Nanobody variants against a PH domain-containing protein

The surface this nanobody covers, on a PH domain-containing protein from the Terrabacteria group, centres on a helix where charged side chains lie beside small and hydrophobic ones. Neighbouring strands extend the patch.

Target sequence: MAKLEHAFTGDFDRALEVLDAHIIGGSVSATFEDGSTITAGGVRVAVRVYERYSYTGSNRVSLNLTLVGDGENLYLSGITSGGSQAMFFKINRVGEDAFLGKLWDALAQL

Starting nanobody: QLQLVESGGGLVQPGGSLRLSCEASGFISNYRGSGWYRQAPGKQRELVAYIYRDGSTLYADSVKGRFTISRDNAKNTVYLQMNSLRPEDTAIYYCAKHTRDSSDKYTAYWGKGTPVTVSS

Modelled complex:
């Protein structure tokens, strides 16, 4: 399991769009599985779940992405998990790390 | 139904230029922006350039200063001007149009790709 947490300044909608563009466009097998967007007390929260195959193609890797916005103050959490075996062997470690690397590249362009 | 057709790819020498076009036919609702992506053999597809609905643009660091994304809304066409081409720019180039519906479902619509080879 791999995790990314990052705080930055930006426009919430633009950040979310470029993150989606990188994640979906970065892998032929990447899919948007589901998501939820809420506003609570002026704070915006977007939760998004994506899946893709690992670099080796041996299993599916999931990404839970959470973007929190308080005005232009943005907080991002990205957590990846590959199937039931990923917790024991980190079989998807290269794939999970590469997936979070795509998120990092997206954040660098904001 | 939406169709995207890329054109303008080919063989070019290092230092050369190419202009890719992506012509869309059909209508798309909930449009958010368009992107050019590329995929080299053995690598994952990567975002090269993106143009938001409002016309602002975004580039990968590897192409910044050399590539320009633009669009002509009257022709429903998105362009990628590629200057100072290098062998590492060799890839199949894809255009995409991105949507997000009211349920936050993100969908990308893809062209079939146009190959670009930079070699002497």
């Amino acid at each position: 399991m791999a995790k990314l947490e990052h705080a930055f300044t930006g426009d919430f909608d633009r950040a979310l769009e470029v993150l989606d563009a990188h994640i979906i466009g970065g892998s032929v097998s990447a899919t948007f599985e589901d998501g939820s967007t809420i506003t609570a007390g002026g704070v915006r929260v977007a939760v998004r779940v994506y899946e893709r195959y690992s670099y080796t193609g041996s299993n599916r890797v999931s990404l839970n992405l959470t973007l929190v916005g308080d005005g232009e103050n943005l907080y991002l959490s990205g957590i990846t998990s590959g199937g039931s075996q990923a917790m024991f062997f980190k079989i998807n470690r290269v794939g999970e790390d590469a997936f979070l690397g795509k998120l990092w590249d997206a954040l660098a362009q904001l | 139904q939406l169709q995207l057709v890329e054109s303008g790819g080919g063989l070019v020498q290092p230092g050369g230029s190419l202009r890719l076009s992506c012509e869309a036919s059909g209508f798309i609702s909930n449009y958010r922006g368009s992107g050019w992506y590329r995929q080299a053999p053995g690598k994952q597809r990567e975002l090269v350039a993106y143009i938001y609905r409002d016309g602002s643009t975004l580039y990968a660091d590897s192409v910044k200063g050399r590539f320009t994304i633009s669009r002509d809304n009257a022709k429903n066409t998105v362009y990628l001007q590629m200057n100072s081409l290098r062998p590492e720019d060799t890839a199949i180039y894809y255009c995409a149009k991105h949507t997000r519906d009211s349920s936050d479902k993100y969908t990308a619509y893809w062209g079939k790709g146009t190959p670009v080879t930079v070699s002497s």

Numbering is sequential along each chain, not by an antibody scheme. The binder's CDR2 loop faces target R14, E17 and V18, while CDR3 covers target L16, D20 and I24 and reaches the strands. The binder's framework lies against target A21, H22 and G25.

All structures and binding outcomes here come from computed predictions, not measurements. Each design is made from the baseline, the best design so far, and compared with it.

1. Problem: What does R100L, in CDR3, do to the starting nanobody? Solution: It is predicted to diminish binding greatly. Binder R100 rests against target L16 and forms a salt bridge with D20, despite the like charge of target R48 nearby. Leucine cannot pair with an acid, which may explain the loss, but the variant has no reliable pose from which to read new contacts.

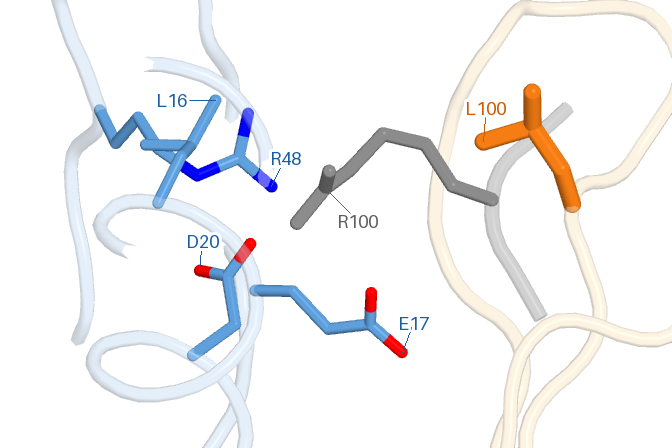
R100L laid onto the baseline pose, with the old side chain gray, the new one orange, and target L16, E17, D20 and R48 blue. These views use one predicted model apiece and draw its polar contacts as dashes; only those that persist from model to model count as bonds in the text.

2. Problem: How does Y52L, in CDR2, fare? Solution: The modelled interaction gets much weaker. Binder Y52 lies against target R14 and E17, whereas the leucine variant cannot be placed with confidence. A flat ring may support those long side chains better than a branched aliphatic group does.

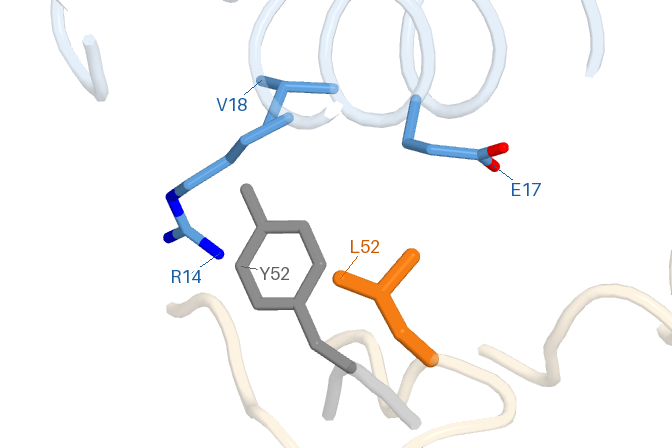
Y52L beside target R14, E17 and V18.

3. Problem: What follows when Y106R puts a positive charge in CDR3? Solution: This design is expected to be a far weaker binder. Binder Y106 packs against target D20 and I24. Arginine could in principle pair with D20, but no dependable arrangement emerges, perhaps because this partly hydrophobic spot calls for a ring.

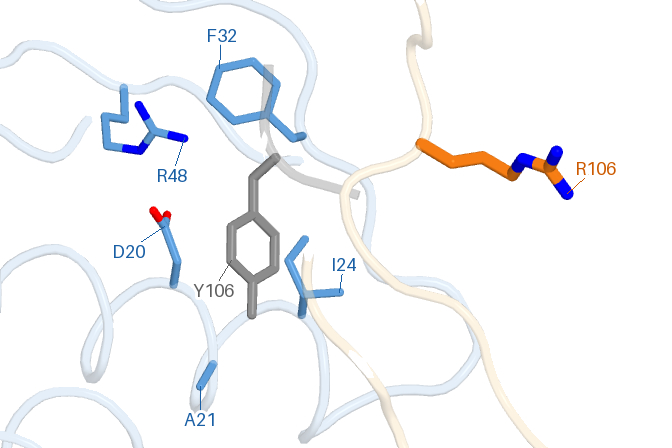
Y106R overlaid on the baseline pose, with target D20, A21, I24, F32 and R48.

4. Problem: What is the effect of K105F/Y106K, at adjacent CDR3 positions? Solution: The pair is predicted to diminish binding sharply. In the baseline, binder K105 touches target F32, and binder Y106 covers target D20 and I24. The variant's contacts are uncertain. A ring one position earlier apparently does not compensate, though the two mutations' effects cannot be separated.

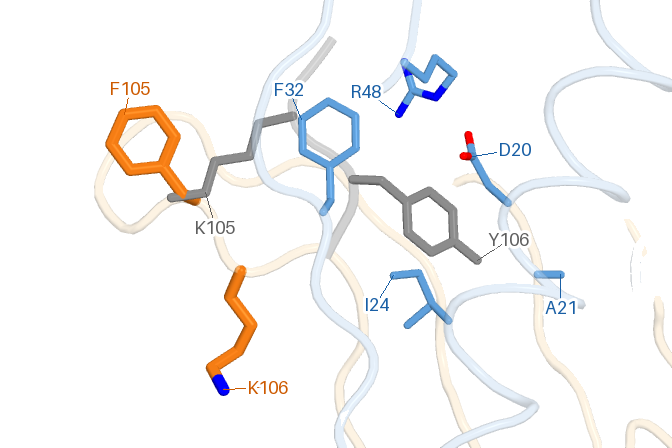
K105F/Y106K laid onto the baseline pose near target D20, A21, I24, F32 and R48.

5. Problem: How does R32H, in CDR1, compare with the baseline? Solution: The modelled interaction becomes far weaker. Binder R32 only grazes target E17, and the histidine variant has no trustworthy placement. So slight a contact hardly explains the result, although longer-range attraction to the acid may matter.

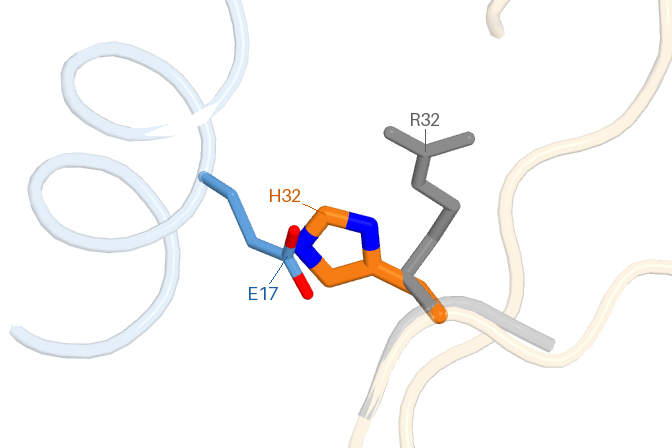
R32H superimposed on the baseline pose beside target E17.

6. Problem: What if R32G removes that CDR1 side chain altogether? Solution: A much weaker binder is expected. No convincing pose shows what replaces the glancing contact with target E17. Glycine gives up charge and reach while loosening the backbone, and any of these could contribute.

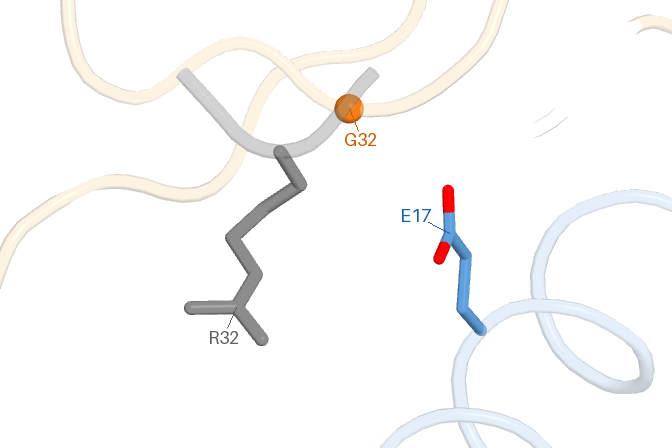
R32G next to target E17.

7. Problem: What comes of K105M in CDR3? Solution: It is predicted to diminish binding substantially. Binder K105 leans on target F32, a strand residue, while methionine's position is unresolved. Methionine is similarly long and flexible, so the missing charge may matter, but the packing contact alone does not establish that.

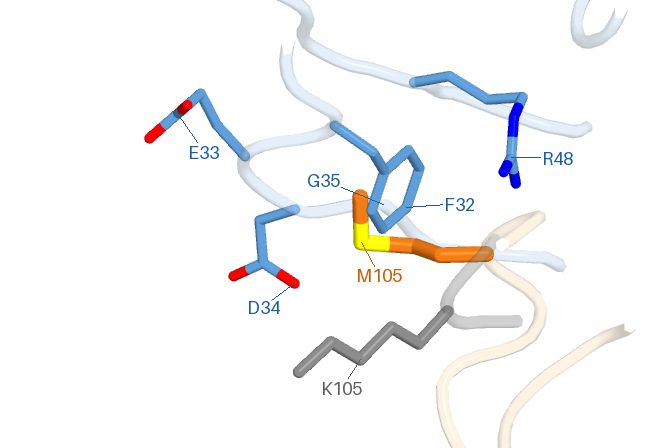
K105M laid onto the baseline pose, with target F32, E33, D34, G35 and R48.

8. Problem: How does the binder respond to Y52V in CDR2? Solution: Its modelled interaction gets much weaker. Tyrosine's contacts with target R14 and E17 give way to an uncertain pose. Valine is short and, like leucine, probably cannot supply the broad face of a ring.

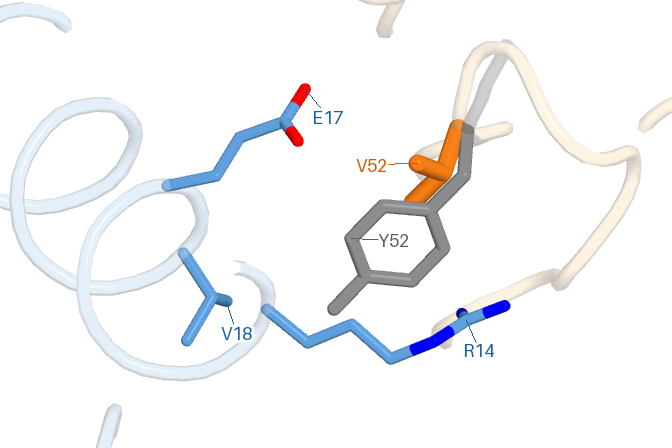
Y52V overlaid on the baseline pose near target R14, E17 and V18.

9. Problem: What happens with Y106I, an aliphatic substitution in CDR3? Solution: The design is expected to be a far weaker binder. The ring that covers target D20 and I24 is gone, and isoleucine's contacts cannot be assigned. Hydrophobicity alone seems insufficient here.

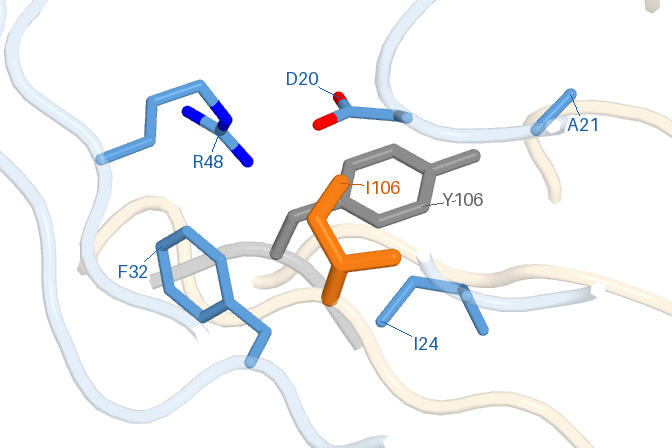
Y106I among target D20, A21, I24, F32 and R48.

10. Problem: What about Y106N, a polar substitution at the same position? Solution: This is predicted to diminish binding greatly. Asparagine is probably too small and polar to span target D20 and I24 as tyrosine does, and the complex is not reliably modelled.

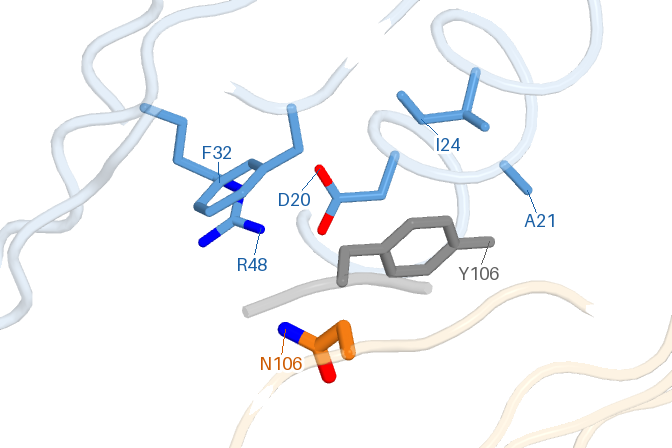
Y106N superimposed on the baseline pose, with target D20, A21, I24, F32 and R48.

11. Problem: Where does R100T, in CDR3, leave the design? Solution: The modelled interaction is much weaker. Threonine has neither arginine's length for packing along target L16 nor its charge for pairing with D20. Its placement is uncertain, but the result parallels leucine's and suggests that the salt bridge matters.

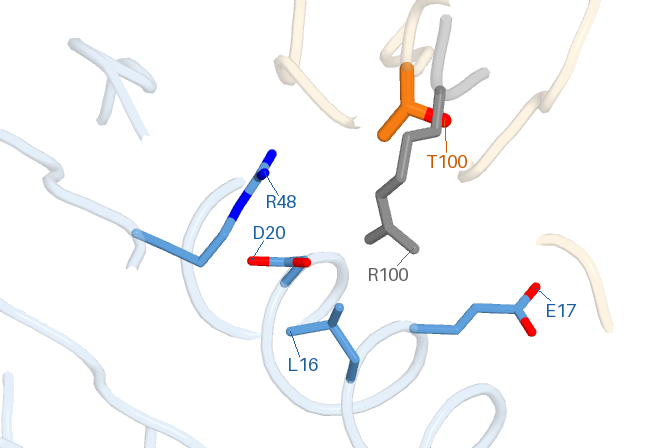
R100T beside target L16, E17, D20 and R48.

12. Problem: What does D104S do in CDR3? Solution: It is predicted to diminish binding, though less severely than the preceding mutations. Binder D104 hydrogen-bonds to target T37 and, through its backbone, to target R48. The shorter serine might miss T37 while offering little in return, but its pose is too doubtful to confirm this.

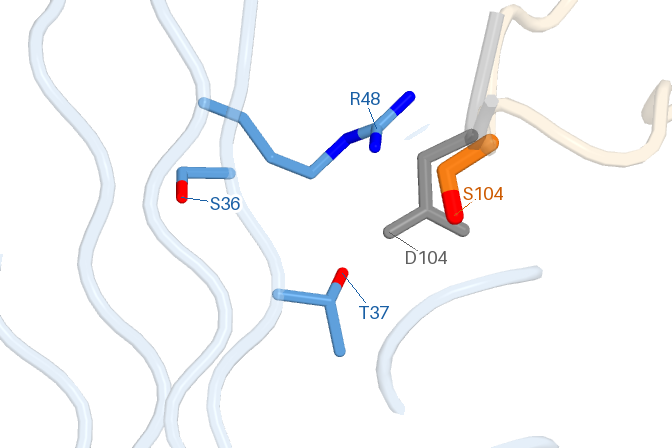
D104S near target S36, T37 and R48.

13. Problem: How does R32K/D104S, spanning CDR1 and CDR3, perform? Solution: A far weaker binder is expected. The original residues brush target E17 and bond to target T37 and R48, while the new contacts are undetermined. Because D104S alone costs less, R32K appears to add to the loss, suggesting that binder position 32 needs more than a positive charge.

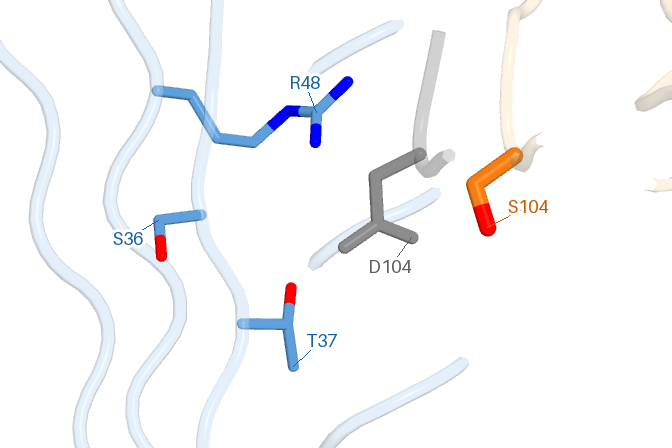
D104S laid onto the baseline pose beside target S36, T37 and R48.

14. Problem: What results from Y52H in CDR2? Solution: The modelled interaction gets stronger. Histidine keeps tyrosine's packing against target R14 and E17 and adds a hydrogen bond to E17. Unlike leucine and valine it retains a flat ring, and either its smaller size or the new bond may help. The Y52H design becomes the baseline.

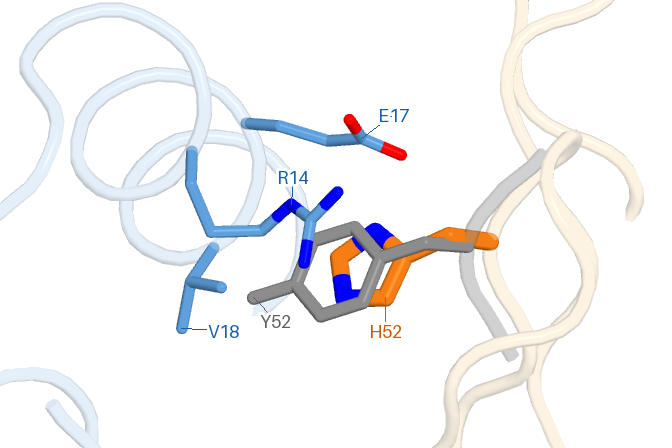
Y52H with target R14, E17 and V18.

15. Problem: With Y52H in place, what does S56T do in CDR2? Solution: It is predicted to diminish binding sharply. Binder S56 hydrogen-bonds to target R14. Threonine keeps the hydroxyl, but its extra methyl might crowd the site or turn that group away. Without a dependable pose, the cause stays open.

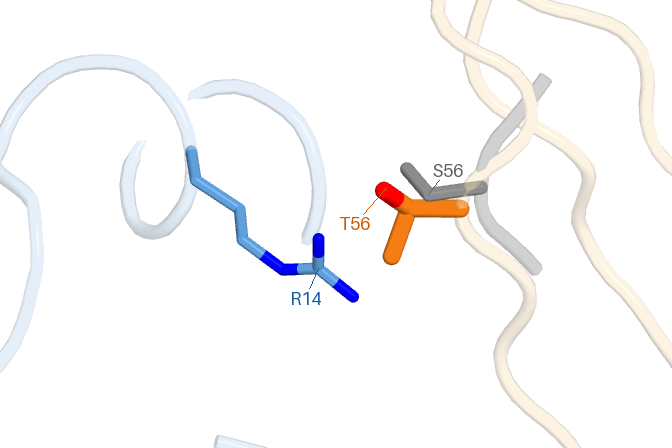
S56T next to target R14.

16. Problem: How does Y50N, at the start of CDR2, fare? Solution: This design is expected to be a much weaker binder. Binder Y50 hydrogen-bonds to target E17 and packs against both E17 and A21. Asparagine can also form hydrogen bonds but probably lacks the reach to do both jobs, and the variant finds no clear placement.

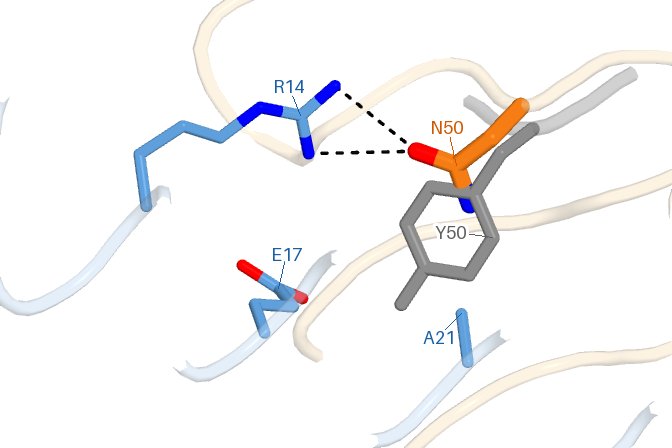
Y50N beside target R14, E17 and A21.

17. Problem: What does the CDR3 mutation R100L do on the Y52H baseline? Solution: The modelled interaction again gets far weaker. Arginine's contacts with target L16 and D20 give way to an unreliable pose. The gain in CDR2 apparently cannot make up for removing the salt bridge.

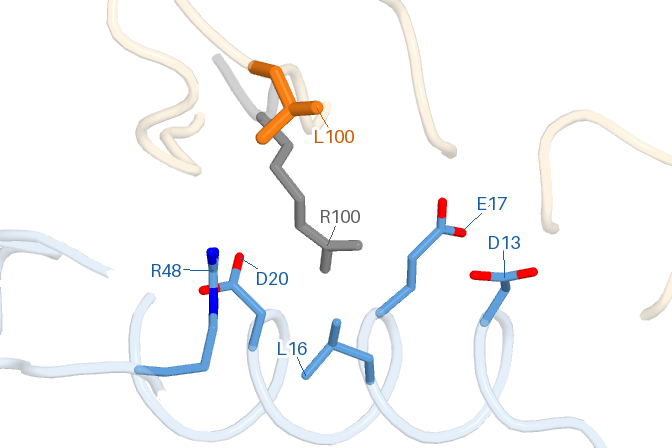
R100L among target D13, L16, E17, D20 and R48.

18. Problem: What is the effect of D104M/Y106F in CDR3? Solution: The pair is predicted to boost binding. Binder M104 loses the hydrogen bond to target T37 but keeps the backbone bond to R48. Binder F106 covers target D20, A21 and I24, as tyrosine does in this baseline, and also reaches E17. Elsewhere, binder R32 gains a salt bridge with target E17, and binder H98 loses contact with target A21. Shedding a charge and a hydroxyl may let the loop settle differently, but neither mutation can be credited alone. Both join Y52H in the baseline.

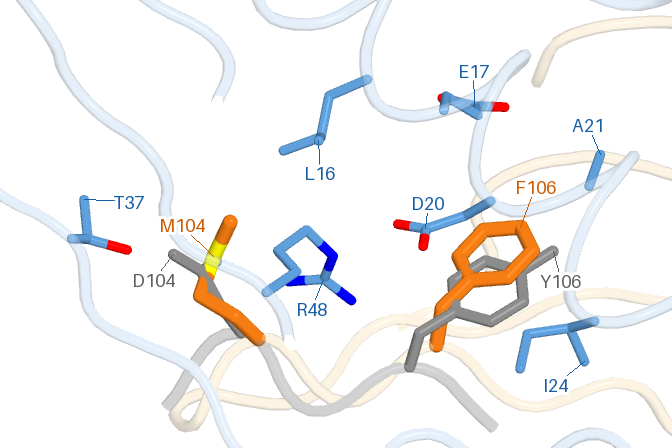
D104M/Y106F with target L16, E17, D20, A21, I24, T37 and R48.

19. Problem: How does H52F, in CDR2, compare with this baseline? Solution: It is expected to be a stronger binder. Phenylalanine gives up histidine's hydrogen bond to target E17, keeps the packing against R14 and E17, and adds V18. Binder framework residue Q44 also gains contact with target K102. A nonpolar ring beside the valine seems worth more than the lost bond, and H52F is carried forward.

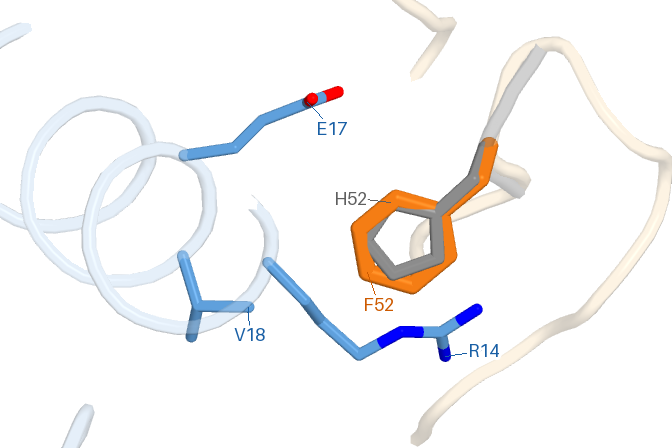
H52F beside target R14, E17 and V18.

The best design of the series is Y52F/D104M/Y106F relative to the start. It is expected to be a far stronger binder than the starting nanobody, though its interface is predicted with only moderate confidence.

Final sequence: QLQLVESGGGLVQPGGSLRLSCEASGFISNYRGSGWYRQAPGKQRELVAYIFRDGSTLYADSVKGRFTISRDNAKNTVYLQMNSLRPEDTAIYYCAKHTRDSSMKFTAYWGKGTPVTVSS

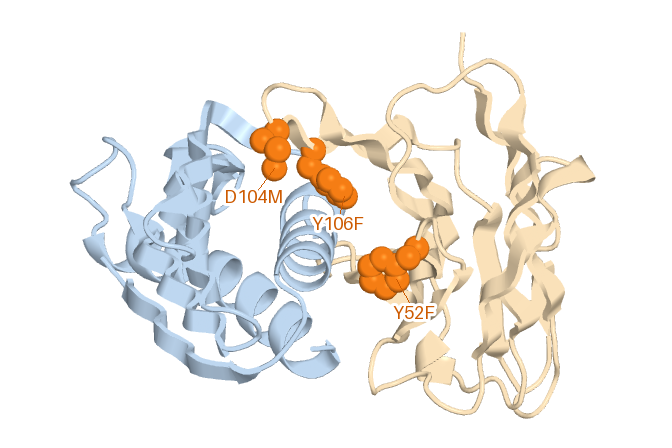
The whole final complex, with the target pale blue, the binder pale orange and the side chains that differ from the start as orange spheres.

Against this target, the predictions favor flat rings on the helix, flanked by charged partners. At binder position 52, phenylalanine does best, over target R14, E17 and V18. Position 106 suits an aromatic ring across target D20, A21 and I24, with phenylalanine favored when tested together with M104. Binder Y50 supplies both packing and a hydrogen bond to target E17, and arginines at binder positions 32 and 100 pair with target E17 and D20, respectively.

The predictions also favor keeping binder S56 beside target R14 and binder K105 against target F32. Binder D54's salt bridge to target R14 and the framework contacts around target H22 and G25 persist, but go untested. The changes to avoid are replacing these rings with nonaromatic side chains, exchanging either arginine or K105, adding a branch at position 56, and placing serine at 104.